# A minibinder against WcaF

The surface covered on WcaF, a putative acyl transferase from Pseudomonadota, consists mainly of short strands and loops near the start of the chain, with a mix of hydrophobic and polar residues.

Target sequence: MGDDAVLYTLGDITIGAHAVISQKSYLCTGSHDYASQHFDINATPIVVGAKCWLATDVFVAPGVTIGDGTVVGARSSVFKSLPANVVCRGNPAVVTRERVEKVTP

Starting minibinder, 83 residues: SANRLRVRLPGARVRLRFALAVSIEAVINVIASALGGSDEAYRAVRALFRRNPDLLERAYRERRVTETVTADGRTYRLEFAPD

A model of the two together, with the target as the first chain:
């Protein structure tokens, strides 16, 4: 019985100051929540910048960095790093506009 | 931020770094998702923070706090420690 099997999630998840991450959003560093043989041992960290807002049910792929102040719309899937201070949505998530609000650290 | 808290799970190791000003809700959502994201996981993690409203402050002060949650027939050991 492998009841003590070790599942490595080798990636760090970093969340910046004042970031909001809403319910059901899933930050996937790889091996913990699905077996993805396409992500080399799943050792790729995720960084969510300061003052980001990830809405409900957002997926973030391994290795993604989301720049400070970026908003990701509900049910979006982020497969590539996103610049700062933009609004993104979709599957795959794409930049739809610049964020209007002034974001001060 | 200089502050980081690591959550460690039985059979898995998850390191979660949080700026001191991050909301408890964000921490709950990240941990519950790491446990598989079921409704039971969310309820269990919320209950943990309800029982321990100063958990993150204790982890920062004491350098390590270990808590246990049970969800979906599995028991998880969560280690909270500043980086």
């Amino acid at each position: 019985m492998g009841d003590d099997a070790v599942l490595y999630t080798l990636g760090d998840i970093t969340i910046g100051a004042h970031a909001v991450i809403s319910q059901k959003s899933y930050l996937c560093t790889g091996s913990h929540d699905y077996a993805s043989q396409h992500f080399d041992i799943n050792a790729t960290p995720i960084v969510v910048g300061a003052k980001c807002w990830l809405a409900t049910d957002v997926f973030v792929a391994p290795g993604v960095t989301i720049g400070d102040g970026t908003v990701v719309g509900a049910r979006s899937s982020v497969f590539k790093s996103l610049p700062a201070n933009v609004v993104c949505r979709g599957n795959p998530a794409v930049v739809t506009r610049e964020r209007v609000e002034k974001v001060t650290p | 931020s200089a502050n980081r808290l690591r959550v460690r799970l039985p059979g898995a190791r998850v390191r979660l770094r949080f700026a001191l000003a991050v909301s408890i809700e964000a921490v709950i959502n990240v941990i519950a998702s790491a446990l598989g994201g079921s409704d039971e996981a969310y309820r269990a993690v919320r209950a943990l923070f309800r029982r321990n409203p100063d958990l993150l402050e204790r982890a920062y002060r004491e350098r390590r706090v270990t808590e246990t949650v049970t969800a979906d027939g599995r028991t998880y050991r969560l280690e909270f420690a500043p980086d």

All structures and binding outcomes here come from a computational model, and none has been measured. Each mutant is built on the current lead, the best design so far, and compared with it. Mutations always refer to the binder. The first lead is the starting design, which the model cannot place reliably on the target.

## Helix 1 and its flanking loops

A26L, in helix 1, is predicted to impair binding. Leucine adds hydrophobic bulk, but neither version docks convincingly, so there are no contacts to explain the difference.

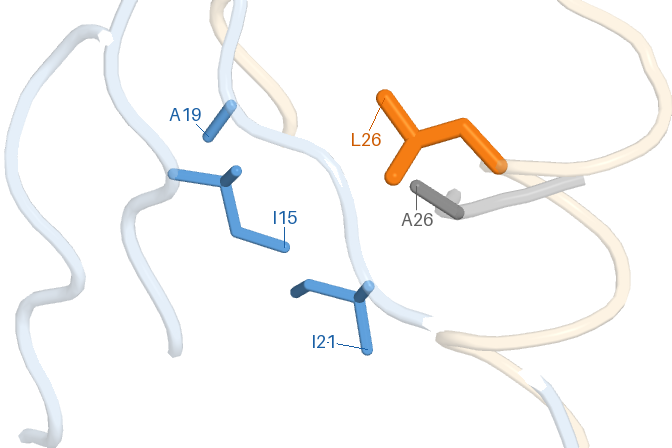
A26L near target I15, A19 and I21, with the old side chain in gray, the new one in orange and target residues in blue. These views use one predicted model apiece and draw its polar contacts as dashes; the description keeps to bonds found in a majority of the models.

A26T with G37L is far more likely to bind, by the model, and becomes the current lead. The binder now has a defined placement. T26 rests against target I21 and hydrogen-bonds to its backbone, a dual role suited to threonine's methyl and hydroxyl groups. L37, in the loop after the helix, lies across target K24, S25 and Y26, where glycine has no side chain to offer. This mutant alone cannot divide the credit.

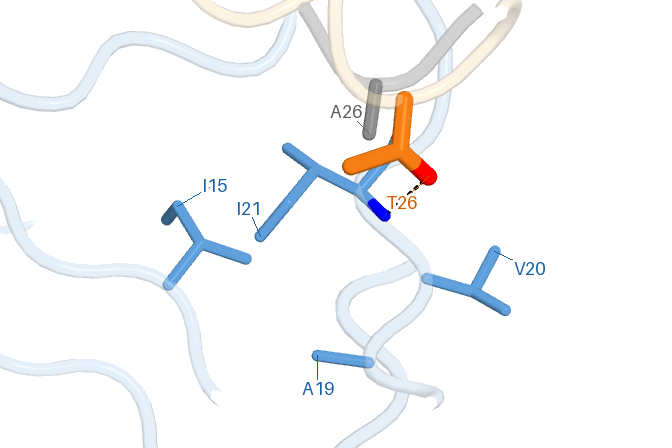
A26T with target I15, A19, V20 and I21.

T26Y is far inferior by the score. Threonine's hold on target I21 is gone, and the binder has no reliable placement. Tyrosine also carries a hydroxyl, but its ring probably puts that group too far out to reach the same backbone.

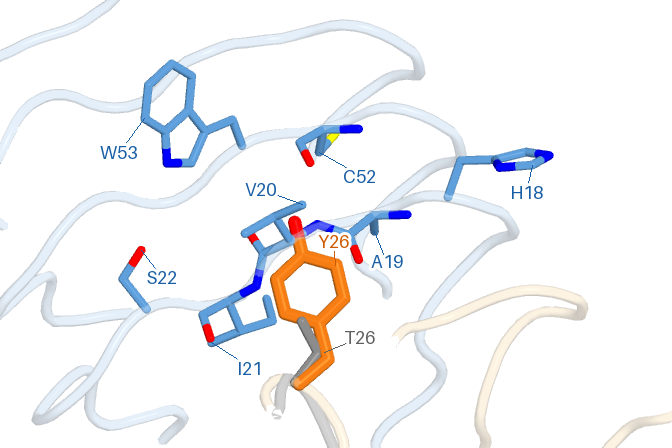
T26Y laid onto the earlier design's pose, near target H18 to S22, C52 and W53.

V22E, in the loop before helix 1, is predicted to improve binding and is carried forward. Valine touches target I15, whereas glutamate only grazes target H18. Binder L20 now meets target A17 and H18, while binder A21 leaves that histidine. A polar side chain may suit this loop better, though the contacts give no firm reason.

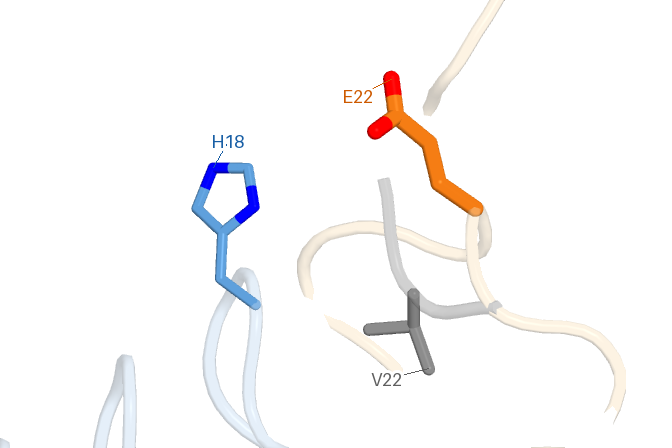
V22E beside target H18, with the old binder laid onto the new pose.

With T26W, the design is much less likely to bind, by the model. In the current lead, threonine hydrogen-bonds to the backbone of both target A19 and I21. Tryptophan leaves no dependable docking, suggesting that a large ring cannot replace a small polar group so close to the target backbone.

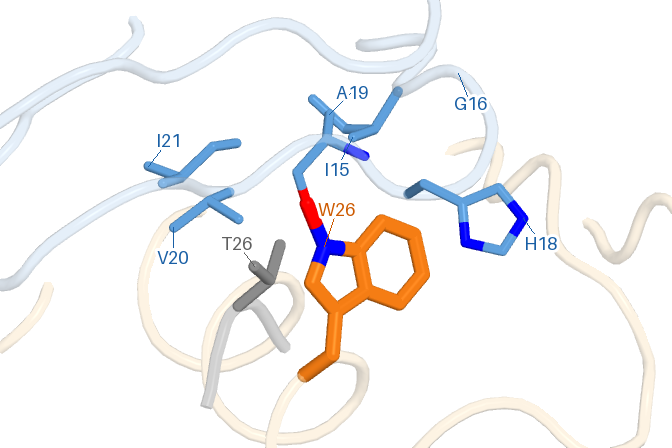
T26W with target I15, G16 and H18 to I21.

## Helix 1, strand 2 and the loop between them

F18L with N29R is predicted to impair binding severely. In the lead, F18 of strand 2 leans on target I15, while N29 of helix 1 hydrogen-bonds to the backbone of target I21 and touches target S22 and Q23. The mutant cannot be placed with confidence. Either the missing aromatic ring or the long, charged arginine could be responsible.

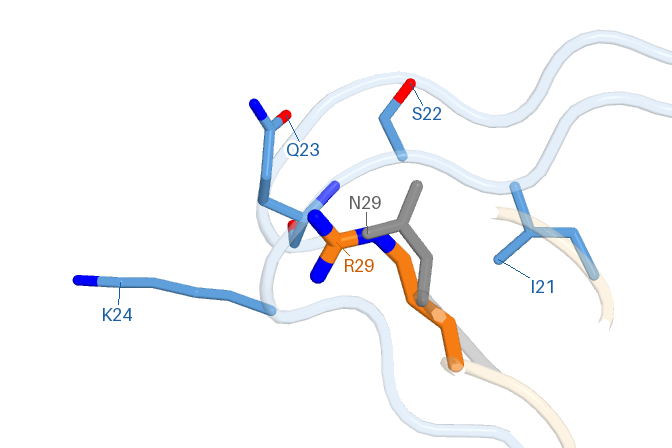
N29R with target I21, S22, Q23 and K24.

S33D, further along helix 1, is far inferior by the score. Serine sits against target Y26 and hydrogen-bonds to the backbone of target L27, but aspartate merely brushes target K24 to Y26. Binder V30 also loses target L27, and binder L20 loses target A17 and H18. A charged carboxylate, unable to donate a hydrogen bond, is probably a poor substitute for the hydroxyl.

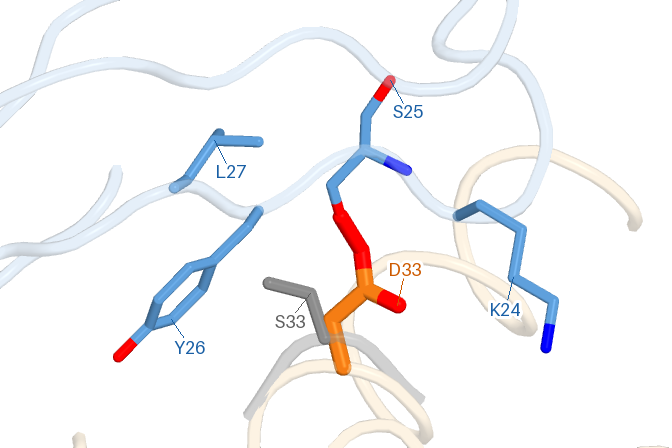
S33D with target K24, S25, Y26 and L27.

R17N, in strand 2, makes the design less likely to bind, by the model. Asparagine keeps both the backbone pairing with target I13 and I15 and the contact with target T14. The losses appear in the following loop, where binder A19 leaves target G16 and binder L20 leaves target A17 and H18, so the effect may be indirect.

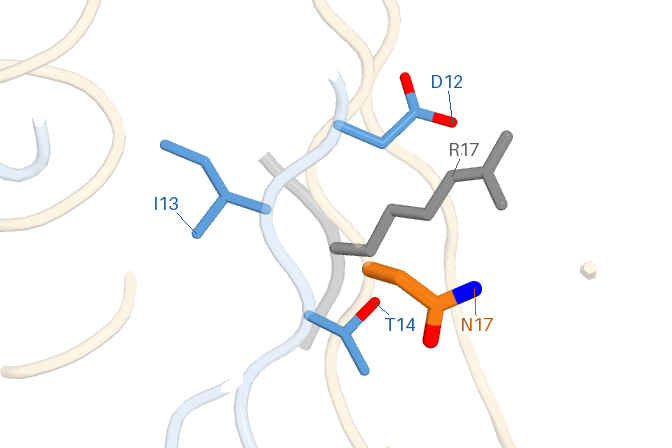
R17N with target D12, I13 and T14.

S33W is predicted to impair binding greatly. Serine's close fit against target Y26 and L27 gives way to a complex the model cannot settle. Tryptophan lacks the hydroxyl and is probably too large for the space between helix and target.

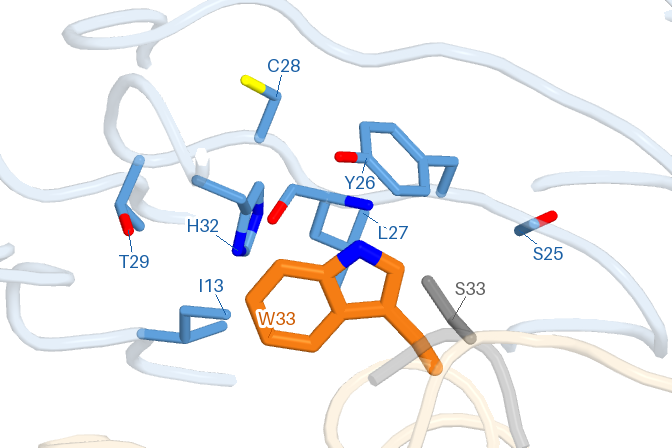
S33W with target I13, S25 to T29 and H32.

L20G, in the loop after strand 2, is superior by the score and joins the current lead. Leucine touches target A17 and H18, while glycine only skims that alanine, so those side-chain contacts appear dispensable. Binder R15 gains a contact with target L10. Glycine's backbone freedom may let the strand and helix seat more comfortably.

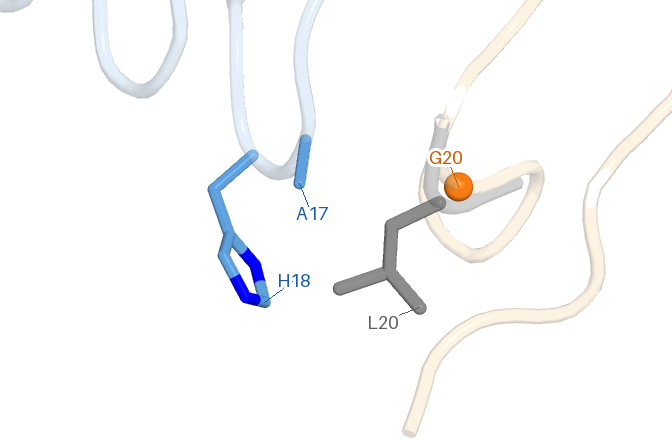
L20G beside target A17 and H18.

## Strand 2 and the loop before it

F18Y is much less likely to bind, by the model. Phenylalanine rests on target I15, but tyrosine finds no lasting partner and the binder shifts. Along the strand, R13 loses its backbone pairing with target G11, V14 leaves target I13, and R15 leaves target L10. The added hydroxyl seems poorly tolerated in this hydrophobic position.

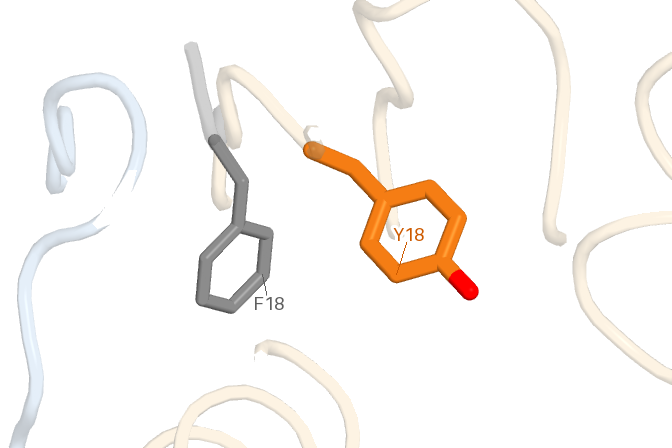
F18Y, with the old binder laid onto the new pose and no target residue close enough to draw.

P10Y with V14Q is about level by the score, and neither mutation is kept. Loop residue P10 hardly reaches target L10, and tyrosine makes no consistent contact. Glutamine trades valine's contact with target I13 for one with target L10, plus hydrogen bonds to target T29 and the backbone of target G11. Binder R13 and R15 stop pairing with that glycine but gain contacts with target L7 and D12, respectively. The gains and losses may cancel.

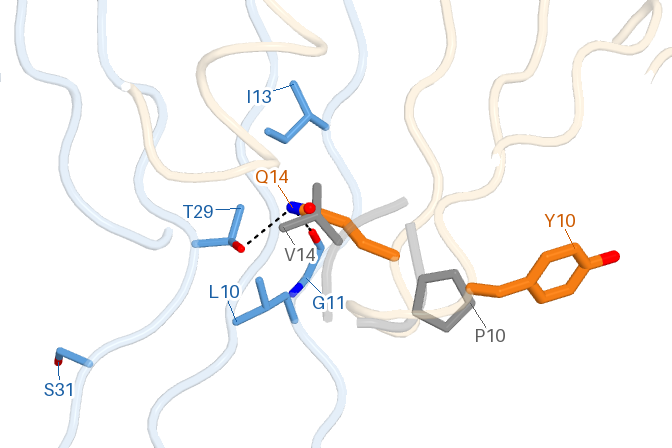
V14Q and P10Y with target L10, G11, I13, T29 and S31.

Together, R13S and R15S are predicted to impair binding. R13 pairs with target G11, hydrogen-bonds through its backbone to target S31 and touches target H32; serine instead bonds to the backbone of target Y8. S15 keeps the pairing with target G11 and I13 but lacks arginine's salt bridge to target D12 and its contact with target L10. Side chains thus seem to matter beyond the pairing, though the two mutations are not separated.

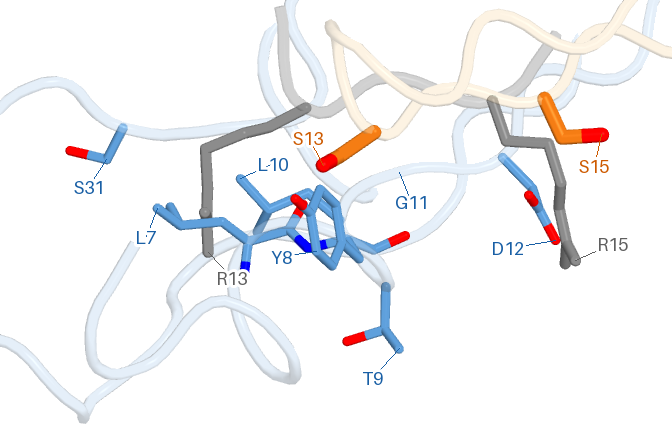
R13S and R15S with target L7 to D12 and S31.

R13Q with R15P is far inferior by the score. Neither position keeps a stable contact, the binder shifts, and its V14 and V30 lose target I13 and L27, respectively. A new salt bridge from binder R17 to target D12 does not compensate. Proline has no backbone NH for strand pairing, which makes it a plausible cause, although glutamine may contribute.

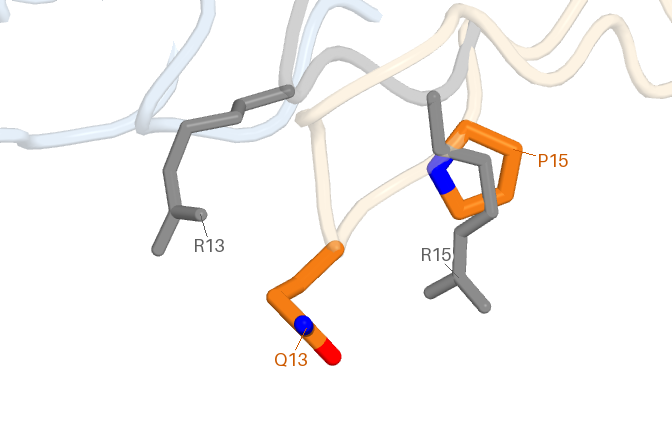
R13Q and R15P, with the old binder laid onto the new pose and no target residue close enough to draw.

## Across the helix and strand faces

T26A leaves the design much less likely to bind, by the model. Alanine stays only loosely near target A19 and I21, without threonine's hydrogen bonds to their backbone, and binder V14 loses target I13. New contacts elsewhere, including binder N29 with target I21, do not make up for this. Because L37 remains, the reversion shows that T26 matters in its own right, and that small size alone is not enough.

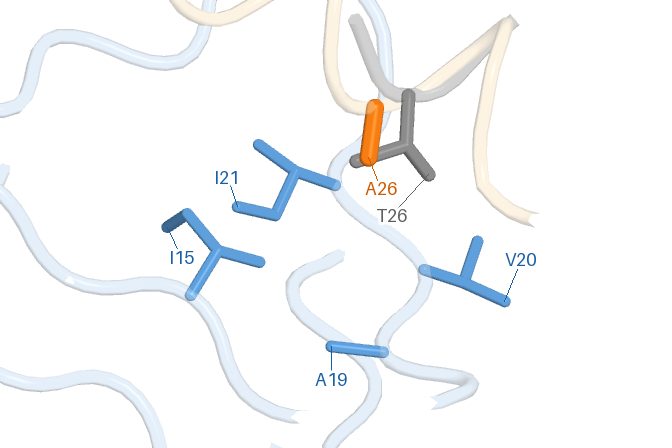
T26A with target I15, A19, V20 and I21.

E22Q with S33F is predicted to impair binding sharply. In the current lead E22 hydrogen-bonds to target H18, whereas glutamine turns to the backbone of target I15 and G16. F33 touches target Y26 and L27 but cannot make serine's hydrogen bond. Binder A19 loses target G16 and A17, and binder V30 loses target I15. The result fits the other replacements of S33, though E22Q may share the blame.

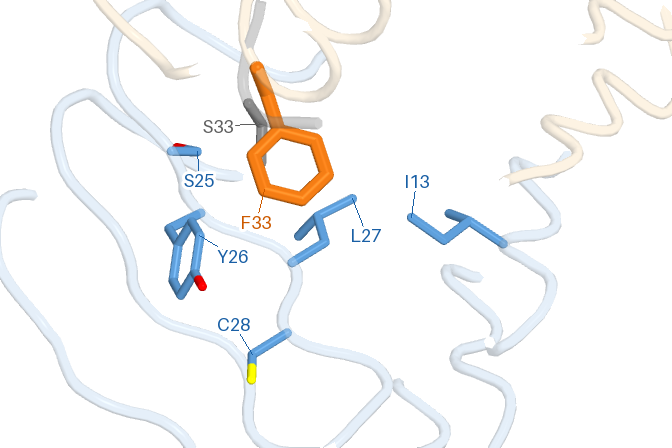
S33F with target I13 and S25 to C28.

The pair R15E and L37F is inferior by the score. Phenylalanine covers target K24 to Y26 as leucine does. Glutamate keeps backbone pairing with target I13, but loses the salt bridge to target D12, the contact with target L10 and the pairing with target G11, and the binder shifts. Repulsion from target D12 is a reasonable explanation, but a cost from L37F cannot be excluded.

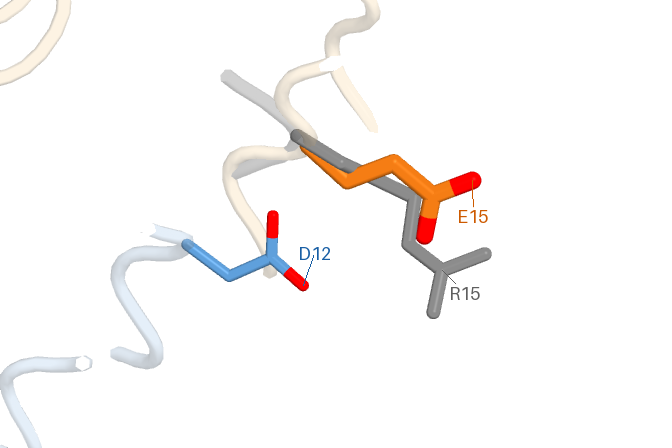
R15E beside target D12, with the old binder laid onto the new pose.

A19T, just past strand 2, is much less likely to bind, by the model. Threonine keeps alanine's pairing with target I15 and contact with target G16, and hydrogen-bonds to the backbone of target A17 instead of resting on that residue. Binder D39 even gains a salt bridge to target K24. These contacts do not explain the drop; a branched side chain might strain the loop.

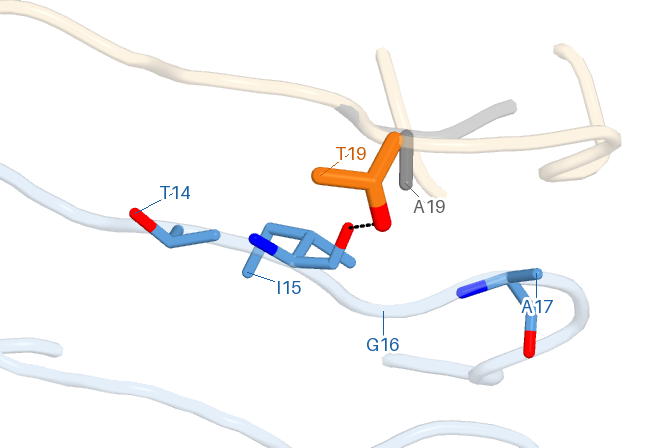
A19T with target T14, I15, G16 and A17.

P10D with R17W is predicted to impair binding heavily. The binder docks differently, with aspartate touching and hydrogen-bonding to target T9, in place of proline's faint contact with target L10. Tryptophan loses R17's backbone pairing with target I13 and I15. Loss of that pairing probably matters, but either mutation could drive the rearrangement.

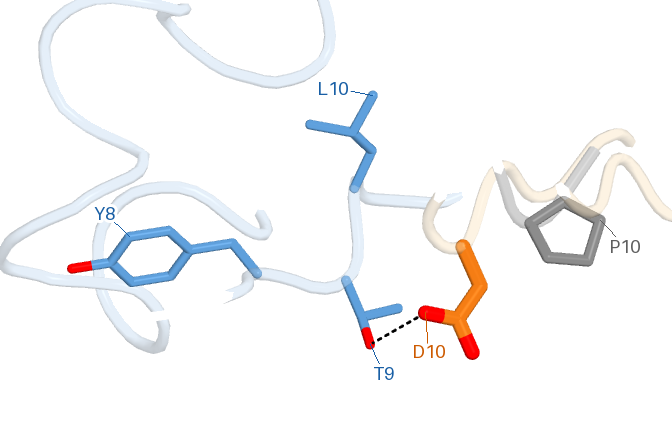
P10D with target Y8, T9 and L10.

## The whole interface

The best design carries L20G, V22E, A26T and G37L. It is far superior to the start by the score, and its interface is predicted with confidence.

Its sequence: SANRLRVRLPGARVRLRFAGAESIETVINVIASALGLSDEAYRAVRALFRRNPDLLERAYRERRVTETVTADGRTYRLEFAPD

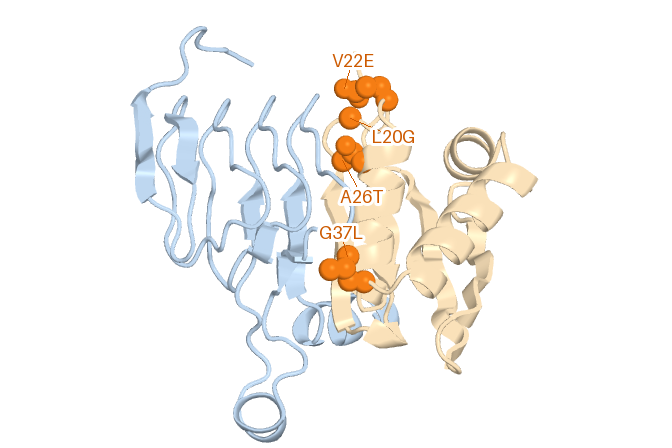
The whole final complex, with the target in pale blue, the binder in pale orange and side chains that differ from the start as orange spheres.

The predictions favor a binder that lays a strand along target G11 to I15 and a helix over target A19 to L27. Binder R13, R15, R17 and A19 supply the backbone pairing, and positive R15 also complements target D12. Hydrophobic V14, L16, F18 and V30 of the binder together cover target I13, I15, I21 and L27.

On the helix, the model prefers short polar side chains that reach the target backbone. The evidence is clearest for binder T26 and S33, with N29 playing a similar role. At the edges, it favors flexible glycine at binder position 20 and glutamate at 22. Binder L37 covers target K24 to Y26, although its separate contribution is untested.

The predictions argue against aromatic residues at binder positions 26 and 33, alanine at 26, aspartate at 33, asparagine at 17, tyrosine at 18 and threonine at 19. On the weaker evidence of paired mutations, they also argue against replacing the arginines at 13 and 15, whether by shortening them, reversing the charge opposite target D12 or putting proline in the paired strand.